# Editing a minibinder against UniProt Q56419

Target, UniProt Q56419: MEGRTLEEVQEEVFKRHGVLVPKKELEDLAKALEEAGLLLTEKVEARLKEEEEKLKRERPMRLAGLSYPEGEREARAFLEAFRASYPGEGEEARVLLMPHLEPSRVPEVYGAALAALEKTPPPERIYLVGVAHRPLKEKAAALPVPFQTPFGPALPDLPALQALDALLPFELFNTPLAFREEHSLELPLFFLKGRFPEARVLPLLVARRSPELGEALKVVLRDFPGLLVLAVDLSHVGPRFGDTPLTRTLAEEARRRDLGFLERLAEGEPEAALAFLGANPTRIDGVEVVASLLPLLRERKGKVLAHRLDLEAPTLSAVGAGTLVL

Starting binder: SPIEEAKRLIEEAIRLAQEGREEEALEKLKEAIKILIENGASPEEVAEIAFRAAMELVRRGAPPELILRLVKEVARAAEEAGASPETVLKIAIEAYDRIREEVG

Here is the predicted structure of the unmutated complex.
């Protein structure tokens, strides 16, 4: 009822249909609808609280059987197939930028990440920094629990996570539900855990630029050395992302922007990479991650191993993905 | 004066920490830090105070988690007193570094 009183509804029904519905019947109906709405709200809230409590103990696989195989043997064959899709050699990474786009859409880009991991000594821990696709209570968050994978649980590095939390001006462990369906951690983690089964993980999400996170991570990485992984996609263009339909010209521009961004990162110039994007407006999934982690990216030179702008013909849209080692 | 009150609170916090009364020590320390920030204390001065309190707790066998909580709560007290985000971060890092250097 669009802000109308029950008497106004009664009069409207009578004017339109010639039926006078007693006021008590309208009152009973309104009360029943209100009670049903309250019960539904309570049920949803109880379910969300239950899910949140589960996430304080572990993060289950959500994409097994959808984006990657559930069984360990099949998962290892999957990794080998992805590695084979990239014919090149990797290079050792202290920082790895890799995508979180659906793996089957950019197989050689993930294959390039695997090639880099082949050249990388097994780290004691992995700082896995993804993009929050659900709101966070703060600029960034972590979930200090095991993340399930087909290769066994990826265990959290609790001492490093606790040190990181202590250095931040906000609570790091702040939004467990945001991790429930977060593919920007789950998809890269599958590849990382498959290659480094003994590494502990710091599963981190960025929602908004946090210079504090980068400064704190610089301290924590000094004391708890490991592999830093930026799990980010690149350009997002076309109607699926609120833009005009993709054209050949716009696709070429998106590729140039992606590569220009990656190349400036590879020169150790993350501020220049961000400025380049500001002068060439596009949606890039990982800009908040890069902007947060500047102290960790400055003066690190490296190499772009792969890039693809993945075209979505049905939606006239595209998403860029790349692999960069620093 | 406010500075003299802060000094008394710090001395009380240190005594409470020496006695293993951890939550009470923390509350007195946070009170002192708010006064100091309101009166222009540097991040280094605040970090030194946090370090002194932390060392008394370490000497009594406090677990690392409690020491890290002390660092975070000191920085939070500075924030509540109006310190800039840059100052708050500098306090936390400086206190952490001093503690880590001493205990490994």
């Amino acid at each position: 009822m669009e802000g109308r009183t029950l008497e106004e509804v009664q009069e409207e029904v009578f004017k339109r249909h010639g039926v006078l519905v007693p006021k008590k019947e309208l009152e009973d109906l309104a009360k029943a609808l209100e009670e049903a709405g309250l019960l539904l709200t309570e049920k949803v809230e109880a379910r969300l609280k239950e899910e949140e409590e589960k996430l304080k103990r572990e993060r289950p696989m959500r994409l097994a059987g959808l984006s990657y195989p559930e069984g360990e043997r099949e998962a290892r064959a999957f990794l080998e197939a992805f590695r084979a899709s990239y014919p090149g050699e990797g290079e050792e990474a202290r920082v790895l930028l890799m995508p979180h786009l659906e793996p089957s859409r950019v197989p050689e880009v993930y294959g390039a990440a695997l090639a880099a991991l082949e050249k990388t000594p097994p780290p004691e821990r992995i700082y896995l920094v993804g993009v929050a696709h659900r709101p966070l209570k703060e600029k960034a968050a972590a979930l200090p629990v095991p993340f399930q994978t087909p290769f066994g649980p990826a265990l959290p590095d609790l001492p490093a996570l606790q040190a990181l939390d202590a250095l931040l001006p906000f609570e790091l462990f702040n939004t467990p539900l945001a991790f429930r369906e977060e593919h920007s951690l789950e998809l890269p983690l599958f590849f990382l855990k498959g290659r480094f089964p003994e590494a502990r993980v710091l599963p981190l999400l960025v929602a908004r630029r946090s210079p504090e996170l980068g400064e704190a991570l610089k301290v924590v990485l000094r004391d708890f050395p490991g592999l830093l992984v930026l799990a980010v996609d690149l350009s997002h263009v076309g109607p699926r992302f609120g833009d005009t339909p993709l054209t050949r010209t716009l696709a070429e521009e998106a590729r140039r922007r992606d590569l220009g961004f990656l190349e400036r990162l590879a020169e150790g110039e993350p501020e220049a990479a961000l400025a380049f994007l500001g002068a060439n407006p596009t949606r890039i999934d990982g800009v908040e991650v890069v902007a947060s982690l500047l102290p960790l990216l400055r003066e690190r030179k490296g190499k772009v191993l792969a890039h693809r702008l993945d075209l979505e013909a049905p939606t006239l849209s595209a998403v860029g993905a790349g692999t960069l080692v620093l | 004066s406010p500075i003299e009150e802060a000094k008394r609170l710090i001395e009380e916090a240190i005594r409470l920490a020496q006695e293993g009364r951890e939550e009470e020590a923390l509350e007195k320390l946070k009170e002192a830090i708010k006064i100091l920030i309101e009166n222009g204390a540097s991040p280094e001065e605040v970090a030194e105070i946090a370090f002194r309190a932390a060392m008394e707790l370490v000497r009594r066998g406090a677990p690392p988690e409690l020491i890290l909580r002390l660092v975070k709560e000191v920085a939070r007290a500075a924030e509540e007193a109006g310190a800039s985000p840059e100052t708050v971060l500098k306090i936390a890092i400086e206190a952490y570094d001093r503690i880590r250097e001493e205990v490994g």

All structures and binding effects here were computed, not measured.

## Round 1: L68Y and L89W

A note on L68Y with L89W: predicted binding went down sharply. Binder Leu68, on helix 4, had rested against target Gln162, Ala163 and Ala166, and Leu89, on helix 5, against target Glu215. The edited binder could not be placed reliably, perhaps because one or both rings were too bulky.

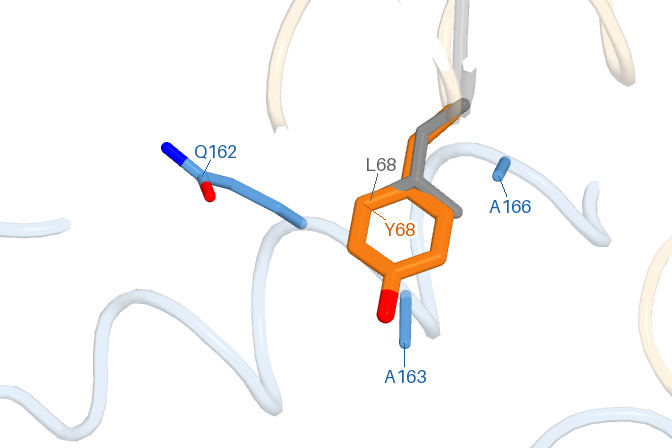
L68Y beside target Gln162, Ala163 and Ala166, with the old side chain gray, the new orange and target residues blue. Dashes in these pictures mark polar contacts in a single prediction; a bond that most other predictions lack is treated as absent in the text.

## Round 2: L89Q and V103W

Following L89Q and V103W, the binder was predicted to bind much more strongly, and became the baseline. Gln89 traded leucine's contact with target Glu215 for hydrogen bonds to the target backbone at Leu167 and Glu212, plus packing against Pro169 and Glu212. Binder Pro85 also gained contact with target Pro169.

Position 103, on helix 5, made no lasting contact before or after. That points to glutamine's amide, which can satisfy backbone groups as leucine cannot, though neither edit was tested alone.

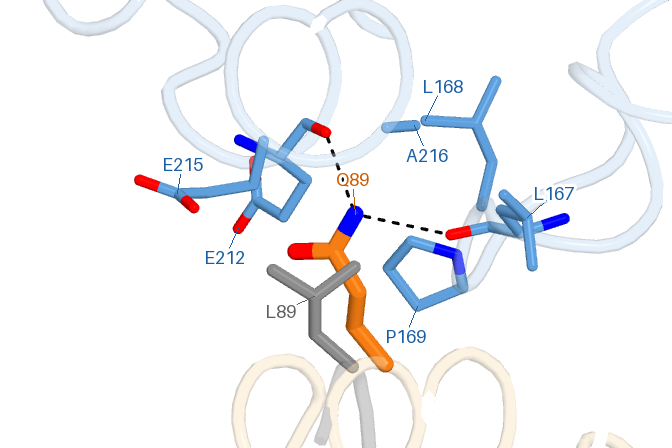
L89Q among target Leu167, Leu168, Pro169, Glu212, Glu215 and Ala216.

## Round 3: R76D

With R76D introduced, modelled affinity fell steeply. Arg76, on binder helix 4, had formed a salt bridge with target Glu171. Aspartate is shorter and negative, so it probably turned attraction into repulsion, and no dependable binding mode emerged.

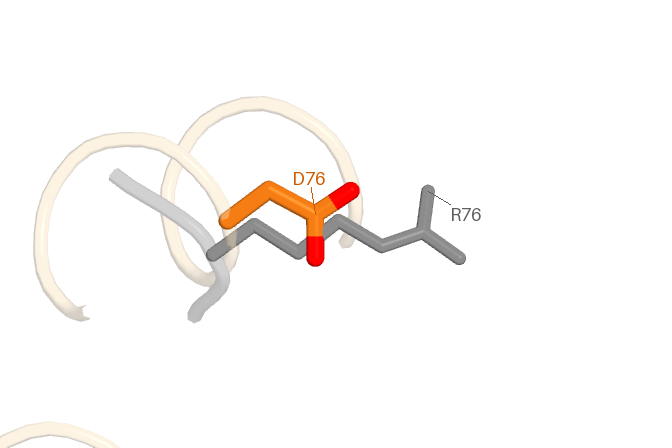
R76D, with the old binder laid onto the new pose and no target residue near enough to draw.

## Round 4: P85W and Y96K

Once P85W and Y96K were engineered in, the target had a far looser predicted partner. On binder helix 5, Pro85 had touched target Pro169, while Tyr96 lay across target Leu167, Val219 and Asp223 and hydrogen-bonded to the aspartate. The new placement was uncertain, and either losing the tyrosine ring or adding tryptophan's bulk could have been responsible.

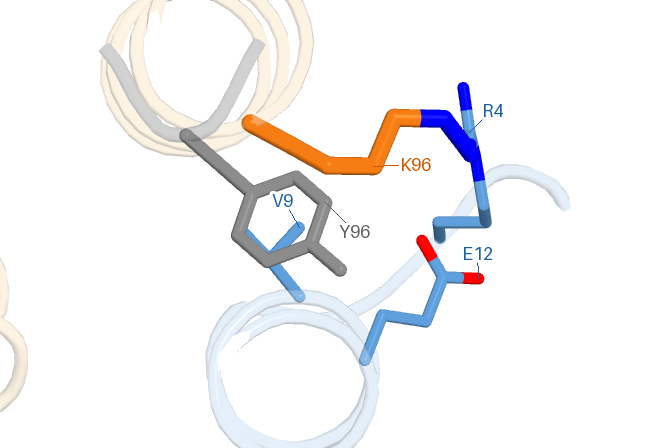
Y96K, with the old binder laid onto the new pose, near target Arg4, Val9 and Glu12.

## Round 5: I93L and W103V

Computed affinity after I93L and W103V stood above the baseline's, so both were carried forward. On binder helix 5, Ile93 had touched only target Val219, whereas Leu93 also reached Leu167. The restored Val103, like the tryptophan, had no consistent target partner. The gain could have come from fuller hydrophobic packing, from removing the tryptophan, or both.

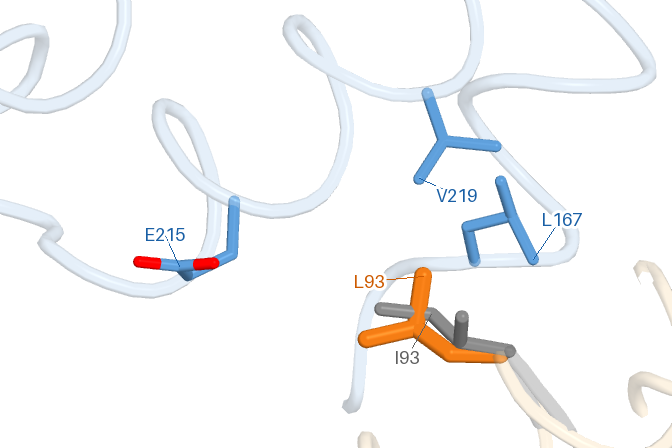
I93L beside target Leu167, Glu215 and Val219.

## Round 6: Q89F and L93I

By prediction, Q89F and L93I left the binder holding the target far less tightly. Phenylalanine could not supply Gln89's hydrogen bonds to the target backbone, and the complex lacked a trustworthy arrangement. That loss seemed a likelier cause than the mild swap facing target Leu167 and Val219.

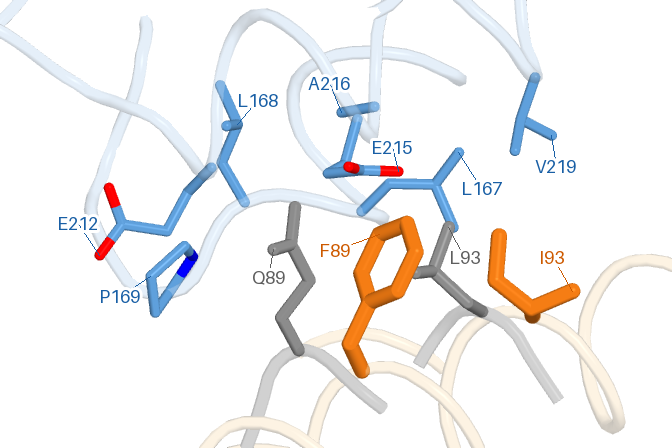
Q89F and L93I with target Leu167, Leu168, Pro169, Glu212, Glu215, Ala216 and Val219.

## Round 7: E86D and L93I

For E86D with L93I, predicted binding stayed about put, and the baseline was kept. Neither acid at position 86, on binder helix 5, engaged the target steadily. Ile93 now touched both target Leu167 and Val219, suggesting that either isomer could cover this patch.

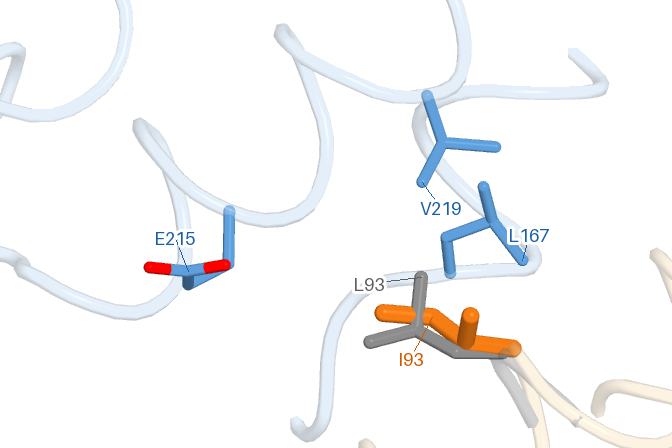
L93I with target Leu167, Glu215 and Val219.

## Round 8: V88I and L93I

Following V88I and L93I, the binder was expected to bind about as strongly as before, and neither was kept. Ile88, on helix 5, met target Pro169 as valine had, and Ile93 retained leucine's partners. Binder Val71 picked up target Ala166, without evident net benefit.

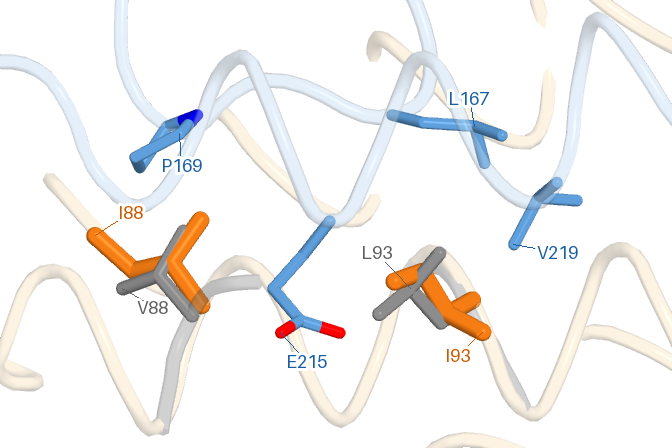
V88I and L93I near target Leu167, Pro169, Glu215 and Val219.

## Round 9: L93I and R100K

With L93I and R100K introduced, modelled affinity held roughly steady, leaving the baseline unchanged. Lys100, on binder helix 5, still leaned on target Asp223 but lacked arginine's salt bridge to it. Since Ile93 preserved the existing packing, that bridge appeared dispensable.

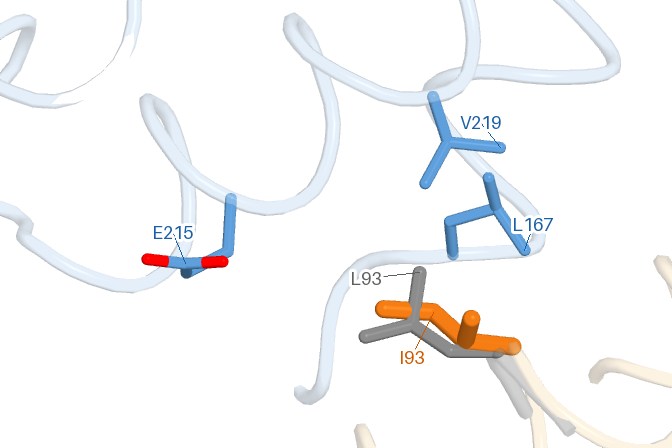
L93I facing target Leu167, Glu215 and Val219.

## Round 10: Q89Y and R100N

Engineering in Q89Y and R100N gave the target a much looser partner in the prediction. No convincing complex emerged to show new contacts. Tyrosine probably could not reproduce binder Gln89's hydrogen bonds, and asparagine may have been too short to reach target Asp223. Every aromatic tried at position 89 had fared badly, though always alongside another edit.

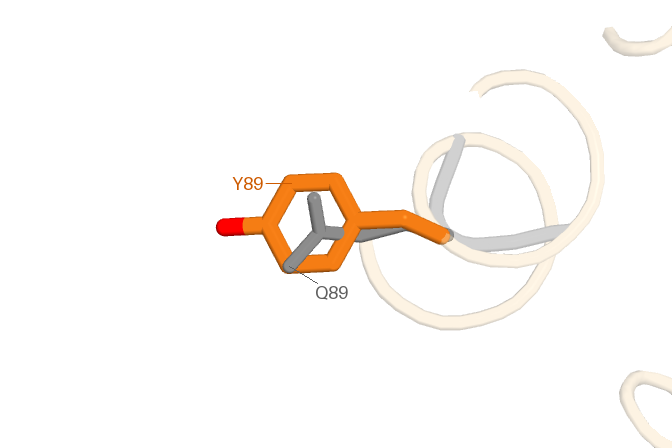
Q89Y, with the old binder laid onto the new pose and no target residue within drawing range.

## Round 11: A75G

Predicted affinity after A75G stood above that of the baseline, and Gly75 was carried forward. Neither alanine nor glycine at this helix 4 position contacted the target steadily, but binder Val71, a turn away, gained contact with target Ala166.

Glycine usually costs helix stability, yet removing the methyl may have let this helix settle closer. The contacts did not fully explain the gain, since the same Val71 contact had appeared in round 8.

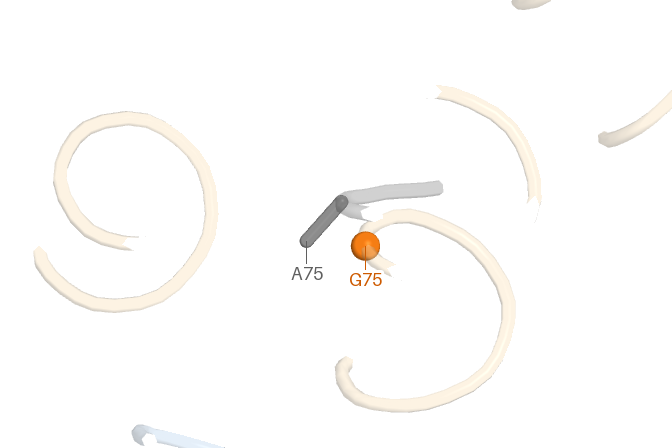
A75G, with no target residue close enough to draw.

## Round 12: V71A, G75A and L93I

V71A, G75A and L93I left the design binding far less tightly, as modelled. On binder helix 4, the shorter Ala71 lost target Ala166, and on helix 5, Ile93 kept only target Val219. Ala75 made no lasting contact.

Binder Leu68 and Lys72 also lost their packing against target Ala163 and Ala166 respectively, and a backbone hydrogen bond between binder Glu65 and target Gln162 disappeared. Together these losses suggested that helix 4 had loosened.

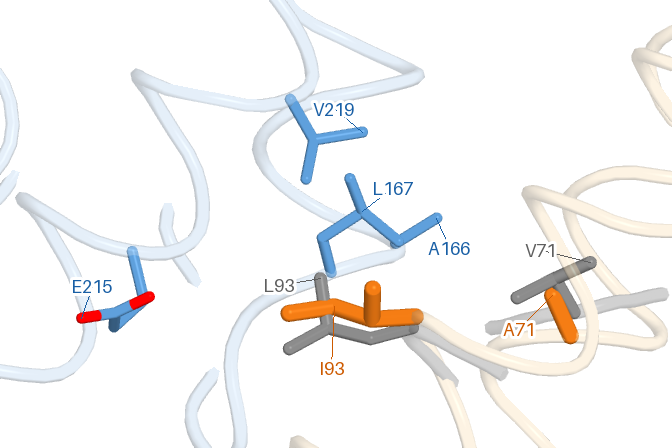
V71A and L93I with target Ala166, Leu167, Glu215 and Val219.

## Round 13: G75A, E79K and L93I

For G75A, E79K and L93I together, computed binding went down. Glu79, on binder helix 4, had only grazed target Pro169, whereas Lys79 hydrogen-bonded to its backbone. Contacts at positions 75 and 93 were unchanged. The drop had no obvious source in the contacts, but was consistent with giving up Gly75.

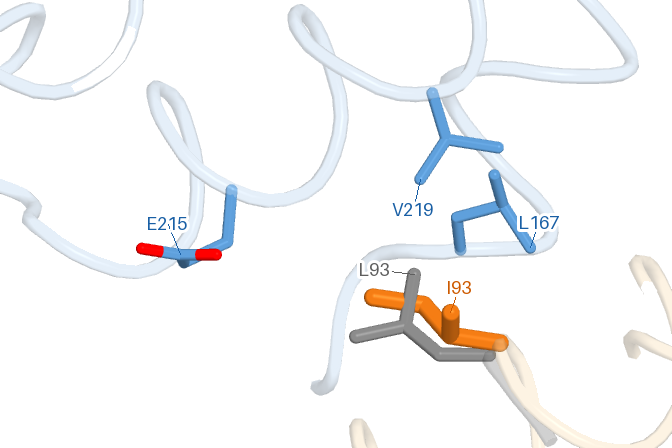
L93I alongside target Leu167, Glu215 and Val219.

## Round 14: G75A, L93I and I99F

Following G75A, L93I and I99F, the design was predicted to bind much more weakly. Binder positions 75 and 99 still had no steady target partner, and Ile93 kept leucine's. Binder Leu68 gained target Ala166, but Val71 lost it, and binder Glu65 lost its bond to target Gln162. The larger Phe99, on helix 5, may have disturbed the binder's own packing, compounding the loss of glycine.

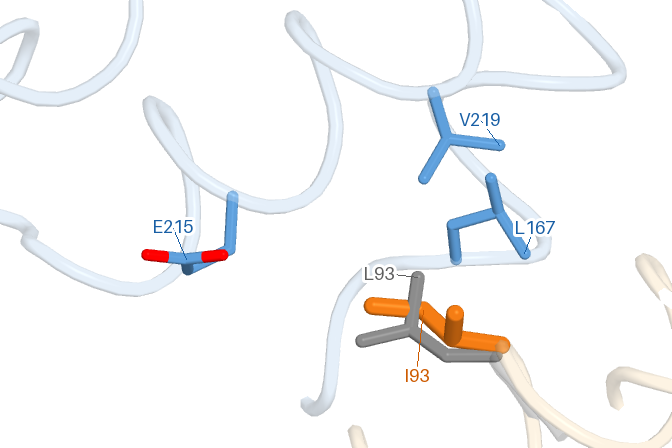
L93I near target Leu167, Glu215 and Val219.

## Round 15: G75A and L93V

With G75A and L93V introduced, predicted affinity fell a long way. Val93 only brushed target Leu167 and Val219, probably being too short to fill that space.

Ala75 had no steady partner, but helix 4's contacts shifted. Binder Arg76 traded its salt bridge with target Glu171 for a hydrogen bond to the target's Pro169 backbone, and binder Glu65 and Val71 lost their contacts. New packing by binder Leu68 and Lys72 evidently did not compensate.

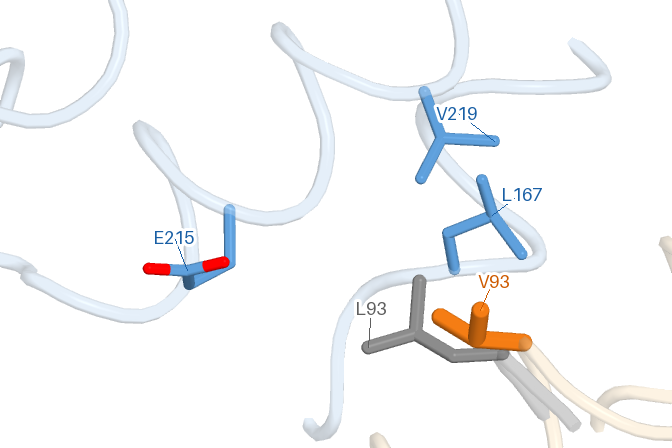
L93V beside target Leu167, Glu215 and Val219.

## The overall best: A75G, L89Q and I93L

The round 11 design came out best, with predicted binding far stronger than at the start.

Final binder: SPIEEAKRLIEEAIRLAQEGREEEALEKLKEAIKILIENGASPEEVAEIAFRAAMELVRRGAPPELILRLVKEVGRAAEEAGASPETVQKIALEAYDRIREEVG

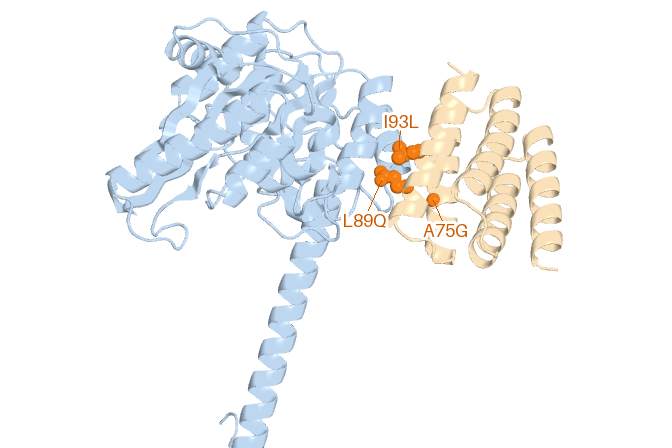
The final complex, with the target pale blue, the binder pale orange and side chains that differ from the start as orange spheres.

## What this target wants

The predictions favored a binder whose helices 4 and 5 covered target Ala166, Leu167, Pro169 and Val219 with nonpolar groups, supported by polar anchors. On helix 4, that meant Leu68 and Val71 for packing, glycine at 75, and positive Lys72 and Arg76 facing target Asp165 and Glu171.

On helix 5, they favored glutamine at 89 for bonding to the target backbone, valine or isoleucine at 88, leucine or isoleucine at 93, and the ring and hydroxyl of Tyr96. Binder Asp97, never edited, paired with target Arg222, while arginine or lysine served at 100.

The clearest thing to avoid was aspartate at 76. Aromatics at 68, 85, 89 or 99, alanine at 71, valine at 93, lysine at 96 and asparagine at 100 also accompanied large predicted losses, although each was tried only in combination.